Substitutions in a minibinder against a bacterial glycosyl transferase family 28 protein

The target is a bacterial glycosyl transferase family 28 C-terminal domain-containing protein.

Target sequence: MNNSSSKLGPDYKTLVSVGNAKQHFTRFLNLIHKQLACLPRPILIQHGHTPFESNDCDLIDFINMDQFCYYVEHAEILLLHAGAGSILHSLRAGKCPIIMPRQAKYKEHVNDHQVDFAQALSEEGKVILIQDDCDLQYEILNSKKMKNISTNNFSQAEKIMKEVLNNLLG

Starting binder: DLEELFKKLDEEQLVQLAGQLMKAIAKGDYLVVLEIPEILDDNFDKGAFKRFARIVDKSKDNDSKIQIFFKKVMQEIAEEEQ

The predicted pose of the binder on its target:
């Protein structure tokens, strides 16, 4: 073995992430656990503050941003809460993530901004928004078909910022 | 570069910046719009970012869906304690 590669963790085919919020997201993890058999293996579940046990998945409470980006880039299937950062990095990687937003009525978040993010991006065909009764096997097929074209939108955003500032200042 | 340009802005210029960004965002892509708050957060200190987010939120321009989305992202980042 002559090659070395900079790996930030094992290569998981499915990444599940509930984000870092202190509120539990048990509803999401239970939906996934009930349908675990249809998910490509191996599976990583980043469960944060949410208590969760499984003999069929690798579990981690928190990962840093570099590890998150590594797992997003290498996974086939992304099952994520609808955090703006999680969505951004998934879309940067050209993926169409399967998203369940945290909701205030379930005490999963202090507000419903994740619902707003998920709805807007689903209407644009960028993410797959799921409900409590979804069929994950069906949504996995949709996720594979709906891959986003990876582009360098940071350069475009930076150009917009520089143009606006230069026009304003001089 | 960007950080230095942001430091030169007075209150009136921040209002003008917010207006010009909202106009540019109305024509933009959702991914580009997600990137802009990251750039702002990287170049403003936390107090300046919160002030700017409030200026953006008060911008009245019969907001499109993507402009409303941008305002909400700005508010979420502004409400972070760090």
């Amino acid at each position: 073995m002559n090659n070395s590669s900079s790996k930030l963790g094992p290569d998981y085919k499915t990444l599940v992430s509930v984000g870092n919020a202190k509120q539990h997201f048990t509803r999401f993890l239970n939906l996934i656990h009930k349908q675990l058999a249809c998910l490509p293996r191996p599976i990583l579940i980043q469960h944060g503050h949410t208590p969760f046990e499984s003999n069929d998945c690798d579990l981690i409470d928190f990962i840093n941003m570099d590890q998150f980006c590594y797992y997003v880039e290498h996974a086939e299937i992304l099952l994520l809460h609808a955090g703006a950062g999680s969505i951004l990095h998934s879309l940067r990687a050209g993926k169409c993530p399967i998203i369940m937003p945290r909701q205030a009525k379930y005490k999963e978040h202090v507000n419903d901004h994740q619902v707003d993010f998920a709805q807007a991006l689903s209407e644009e065909g960028k993410v797959i928004l799921i409900q409590d009764d979804c069929d994950l096997q069906y949504e996995i097929l949709n996720s594979k078909k709906m891959k986003n074209i990876s582009t360098n939108n940071f350069s475009q955003a930076e150009k917009i910022m520089k143009e606006v500032l230069n026009n304003l200042l001089g | 570069d960007l950080e230095e340009l942001f430091k030169k802005l007075d209150e009136e210029q921040l209002v003008q910046l917010a207006g010009q960004l909202m106009k540019a965002i109305a024509k933009g892509d959702y991914l580009v719009v997600l990137e802009i708050p990251e750039i702002l957060d990287d170049n403003f200190d936390k107090g300046a970012f919160k002030r700017f987010a409030r200026i953006v939120d008060k911008s009245k321009d019969n907001d499109s869906k993507i402009q409303i989305f941008f305002k909400k992202v700005m508010q979420e980042i502004a409400e972070e304690e760090q």

All structures and changes in binding described here come from computation, not measurement.

The first design carries L31F and E35L in the binder's third helix. Predicted binding is greatly reduced. In the starting binder, L31 rests against target L91 and N153, while E35 lies against target L88, N153 and F154 and forms a salt bridge with R92. Leucine cannot make that bridge, but the variant has no reliable placement, so the cause is uncertain.

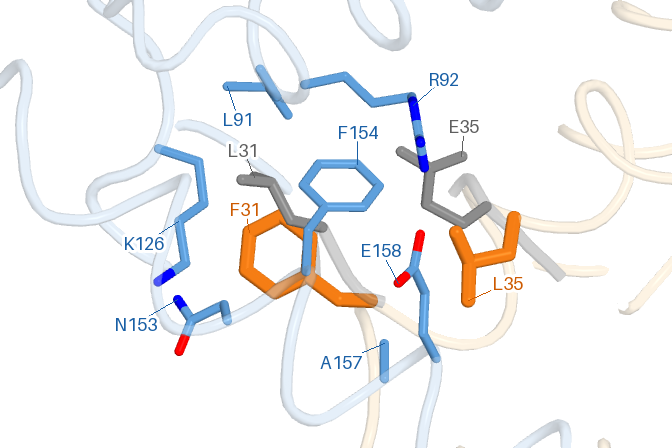
E35L and L31F near target L91, R92, N153 and F154, with old side chains gray, new ones orange and target residues blue. Here and below, any dashes link polar atoms that lie close in one sampled model; the text goes by what most predictions agree on, which may be fewer bonds.

F6I, L31E and E35R come next, and predicted affinity decreases sharply. Again no dependable complex emerges. Arginine at 35 would put a positive charge by target R92, and isoleucine may not match the first-helix F6 in covering target M161 and L165.

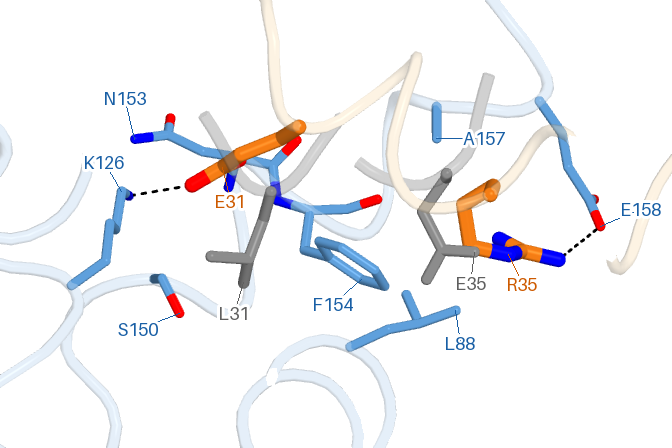
E35R and L31E with target L88, K126, N153 and F154.

With A24K, G28E and L31E, the binder is predicted to bind more tightly. In the second helix, A24 only grazes target I160, whereas lysine lies along I160 and V164 and pairs with E163. In the following loop, G28 has no lasting contact, but glutamate hydrogen-bonds to target Q156 and touches I160. E31 gives up target L91 for a salt bridge with K126. Each new side chain finds a polar partner, though their separate contributions are unknown. This design becomes the current lead.

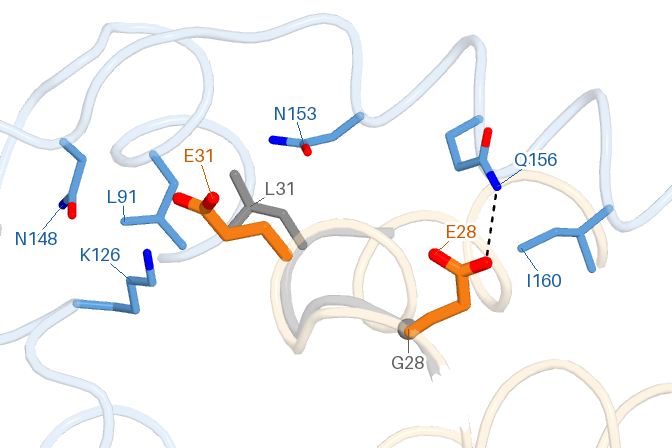
L31E and G28E with target L91, K126, N153, Q156 and I160.

K72I, E76M and I77F alter the binder's fifth helix. The modelled interface deteriorates badly. Position 72 loses its salt bridge with target D116 and touches A84 instead, M76 loses the glutamate's contacts with target Q114 and F117, and F77 finds no steady partner. Binder F69 and V73 also leave target F117, suggesting that the helix has slipped.

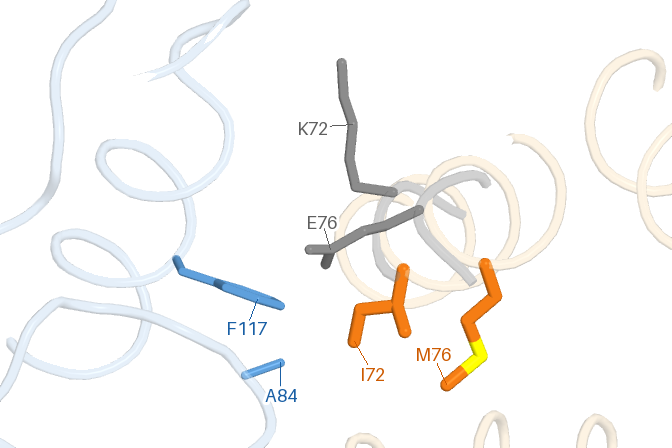
E76M and K72I with target A84 and F117, the old binder laid onto the new pose.

The pair E35V and I39L is predicted to impair binding severely, and the complex cannot be placed with confidence. Valine removes the charge facing target R92. I39, a turn further along, sits among target F154, A157, E158 and M161, where leucine's different branching may fit less well.

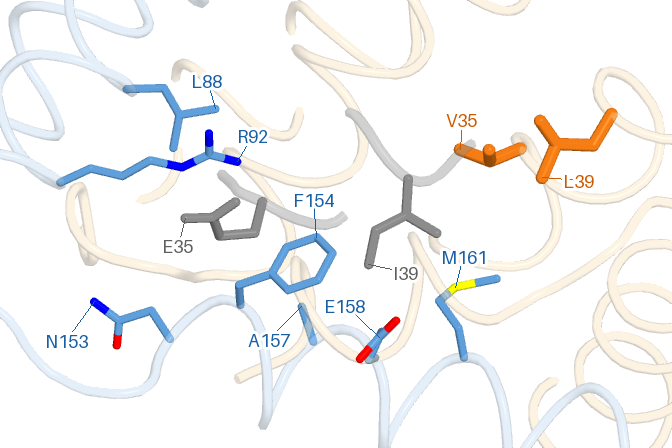
E35V and I39L laid onto the earlier design's pose, with target L88, R92, F154, A157 and M161.

After L2F and L40A, predicted affinity falls steeply. In the current lead, L2 touches target K162 and L40 touches target M161. Alanine would cover less of that methionine, and phenylalanine adds bulk near the binder's N-terminus, but no trustworthy structure is available to test either explanation.

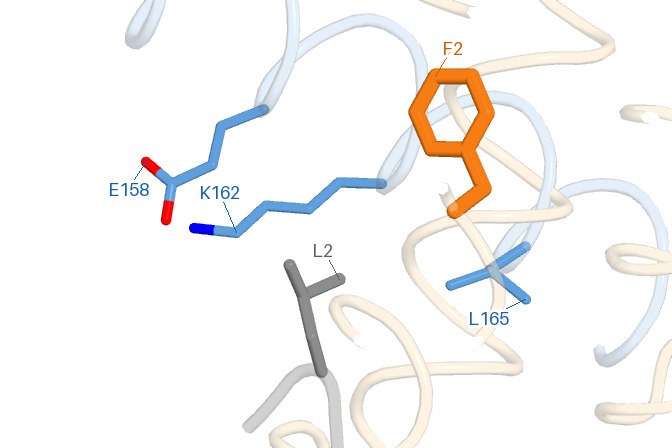
L2F laid onto the earlier design's pose, with target E158, K162 and L165.

K72R with V73P is predicted to bind far more weakly, with no well-defined binding mode. Arginine retains the charge that pairs with target D116. Proline, replacing a valine against target F117, lacks a backbone NH and may distort the fifth helix.

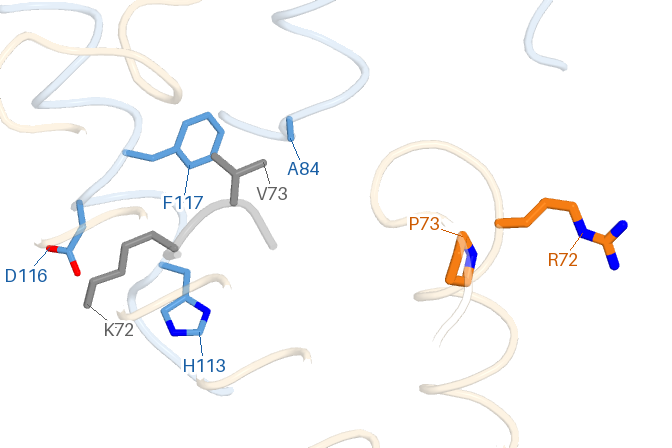
K72R and V73P laid onto the earlier design's pose, with target A84, H113, D116 and F117.

The next design combines V32P and Q75F. Predicted binding is strongly reduced. P32 keeps the valine's contacts with target Q156 and A157 but loses N153, and binder I39 loses target F154. F75 touches target H113 just as glutamine does. The proline may disturb how the third helix sits.

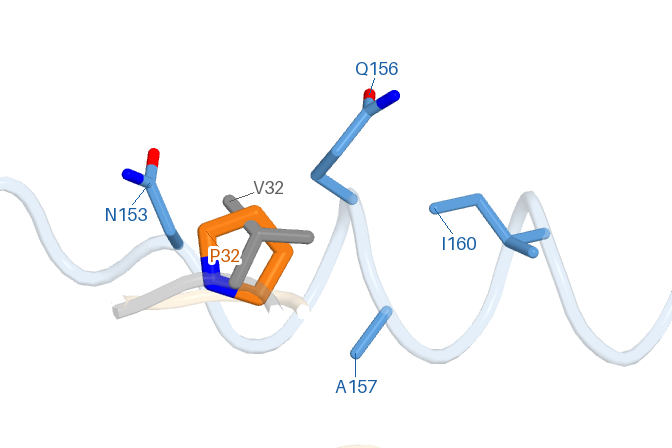
V32P with target N153, Q156, A157 and I160.

For E35L, K72R and Q75R together, the modelled interface deteriorates markedly. L35 stays against target N153 and F154 but loses L88 and the bridge to R92, which binder E38 takes up. R72 scarcely reaches target D116, while R75 still touches H113. Keeping a positive charge at 72 does not preserve its salt bridge here.

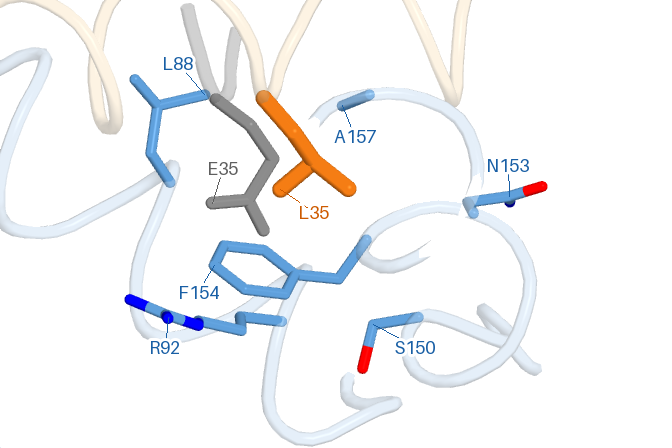
E35L with target L88, R92, N153, F154 and A157.

L5M and I77F follow, and predicted affinity increases. In the first helix, methionine keeps the leucine's contacts with target L165 and L169 and extends to N166. F77 reaches target A84, where isoleucine has no steady contact. Binder L34 also gains target A84, and binder E38 pairs with target R92. Longer nonpolar side chains plausibly fill spare room. I77F made no steady contact alongside K72I and E76M, so its fit may depend on its neighbours. Both substitutions join the current lead.

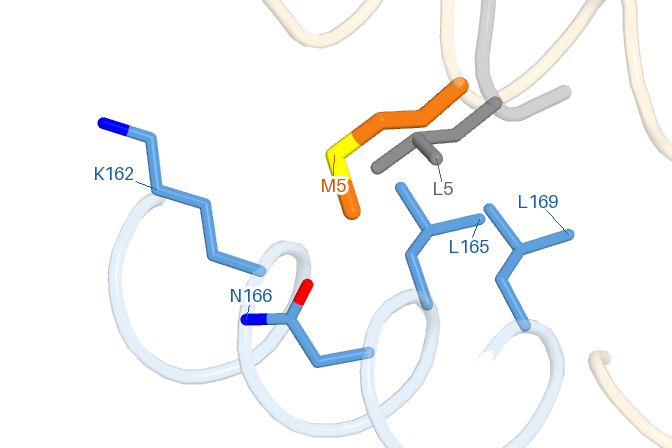
L5M with target K162, L165, N166 and L169.

Introducing E35I, E38N and E76M greatly reduces predicted binding and leaves the binder's position unresolved. In the current lead, E35 and E38 both pair with target R92, E38 hydrogen-bonds to H89, and E76 hydrogen-bonds to target H109, N111 and H113. Removing these carboxylates probably leaves both polar patches poorly matched.

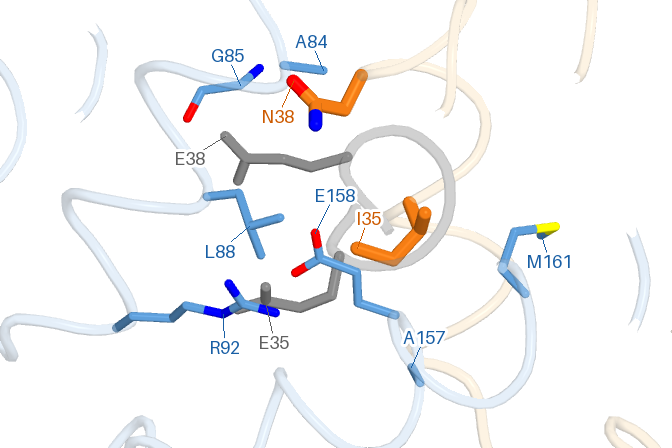
E35I and E38N with target G85, L88, R92 and A157.

V32T, I36V and K72I give a binder predicted to bind more weakly. T32 loses target N153, while the smaller V36 still touches target A157. I72 retains contact with target H113, D116 and F117 but cannot form the salt bridge, and binder E76 loses its hydrogen bond to target H109. Nonpolar contact seems not to replace these polar interactions.

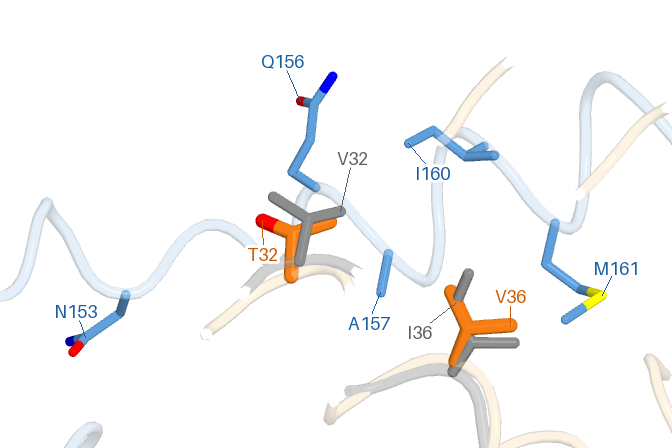
V32T and I36V with target N153, Q156, A157 and M161.

With D29S and D42E, predicted binding is essentially unchanged. Neither aspartate has a steady target contact; S29, in the loop, only brushes target E124, and E42, in the third helix, remains free. The backbones of binder Y30 and E31 gain hydrogen bonds to target E124, while binder E38 loses its bridge to target R92, perhaps an even trade. Neither substitution is kept.

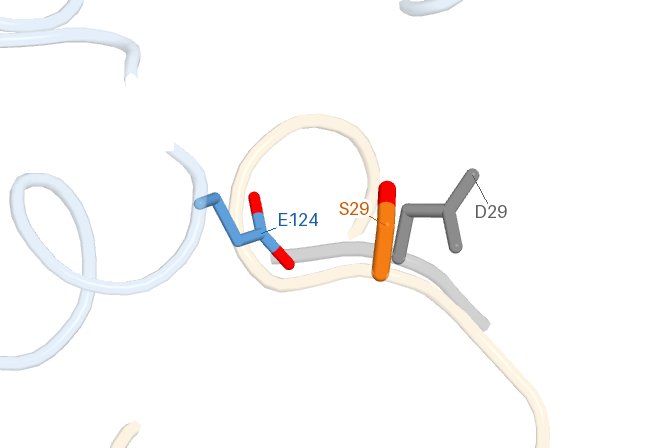
D29S with target E124.

Pairing K72I with Q75K lowers predicted affinity substantially. I72 loses target H113 and the bridge to D116, and binder E76 again loses target H109. K75 lies against target H113 without pairing with D116, so a lysine one turn away apparently cannot stand in for K72.

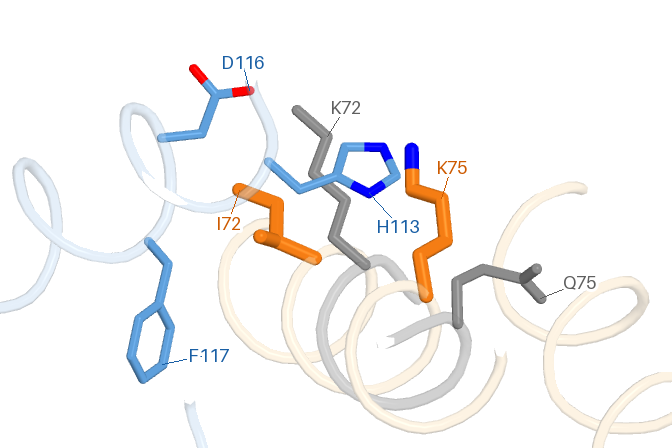
K72I and Q75K with target H113, D116 and F117.

L9H, E31Q and E81F are predicted to impair binding. Histidine, in the loop after the first helix, loses the leucine's contacts with target L165 and L169, and binder L2, M5 and F6 each lose contact as well. Q31 regains target L91 but exchanges the K126 salt bridge for a hydrogen bond. F81, near the C-terminus, has no steady partner. Looser packing around the first helix is a plausible cause.

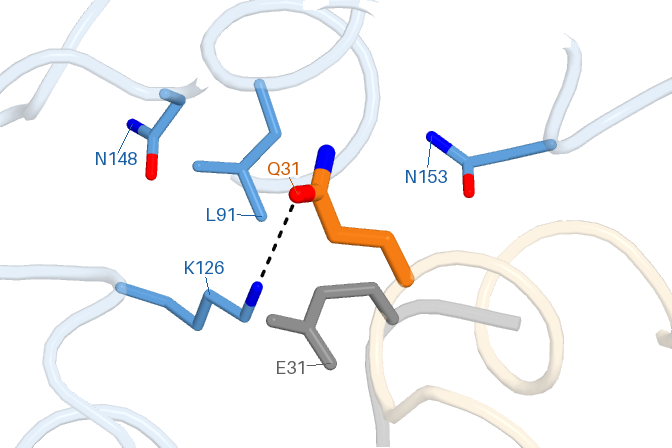
E31Q with target L91, K126, N148 and N153.

With L2M and E35I, predicted binding is much reduced. M2 adds target M161 and L165 to its contact with K162, although binder L9 loses target L165. I35 keeps most of the glutamate's packing but loses target R92. Every design that replaces E35 fares far worse in the predictions, which points to its carboxylate, though the position is never changed alone.

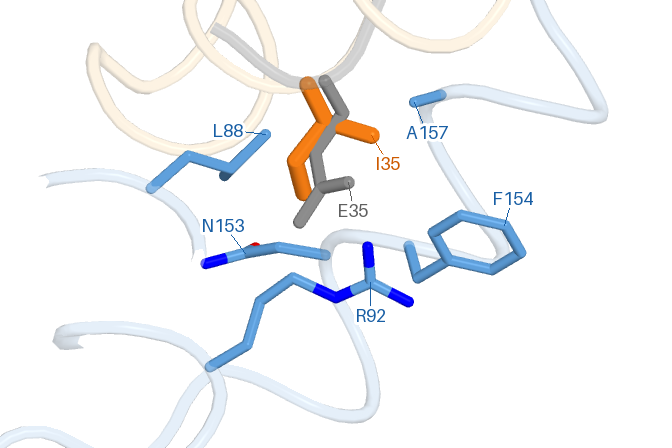
E35I with target L88, R92, N153, F154 and A157.

L9W, E28F and V32Q are applied next. The modelled interface deteriorates. W9 touches target L168 in place of L165 and L169, and binder M5 also loses target L165. F28 retains target I160 but cannot hydrogen-bond to Q156. Q32 makes only glancing contact with target N153, Q156 and A157, against which valine sits. These larger side chains appear to fit less closely.

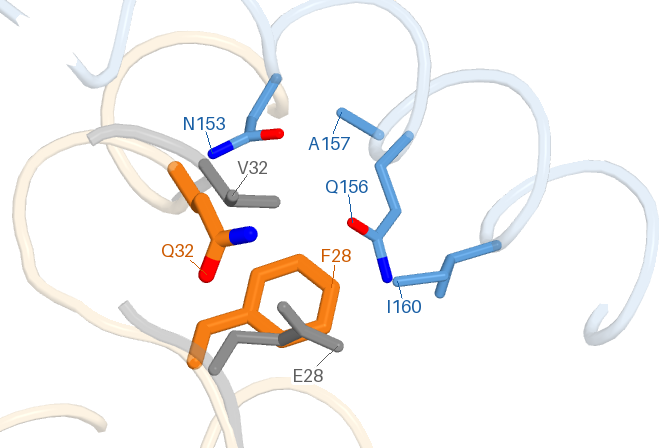
V32Q and E28F with target N153, Q156, A157 and I160.

On making M5H, V32I and L34F, predicted affinity decreases. H5 keeps target L169 but loses L165 and N166, and I32 retains the valine's partners. F34, in the third helix, adds target I87 and F117 to the leucine's A84, L88 and L121. Meanwhile binder L9 loses target L165, K24 loses target V164, and E38 loses its bridge to target R92. These losses may outweigh the ring's added contact.

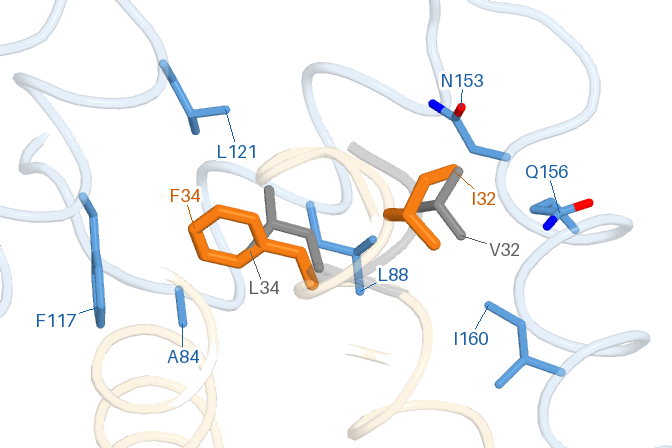
L34F and V32I with target A84, L88, F117, L121, N153 and Q156.

The best design overall carries L5M, A24K, G28E, L31E and I77F. It has a confidently modelled interface and is predicted to bind far more tightly than the starting binder.

Final binder: DLEEMFKKLDEEQLVQLAGQLMKKIAKEDYEVVLEIPEILDDNFDKGAFKRFARIVDKSKDNDSKIQIFFKKVMQEFAEEEQ

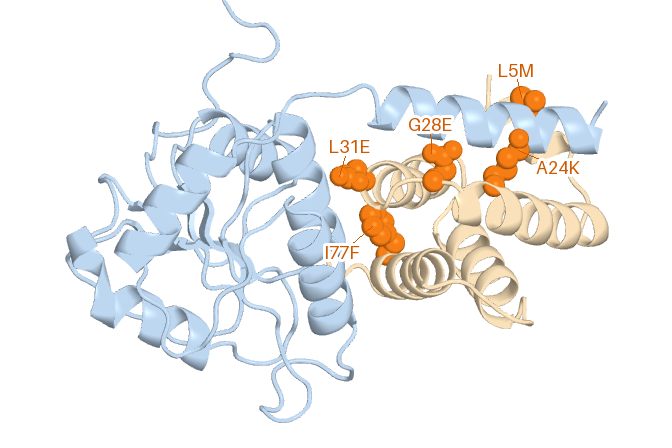
The whole final complex, with the target pale blue, the binder pale orange and side chains that differ from the start as orange spheres.

The predictions favor nonpolar cover along the target helix bearing A157, M161, V164, L165, L168 and L169. Binder M5, F6, L9, L17, L21, I36, I39 and L40 supply it, with a compact valine at 32. Binder L34, F69, V73 and F77 cover a second patch around target A84, L88, F117 and A120.

Around these surfaces, the predictions favor matched polar groups: binder glutamates at 35 and 38 for target R92, at 31 for K126, at 28 for Q156 and at 76 for H109, N111 and H113, and binder lysines at 72 for target D116 and at 24 for E163. They disfavor replacing E35 or K72, even with arginine, as well as prolines at 32 or 73, histidine at 5 or 9, and bulk that comes at the expense of existing contacts. Because all substitutions are made in combination, these preferences remain inferences, best supported at positions 35 and 72.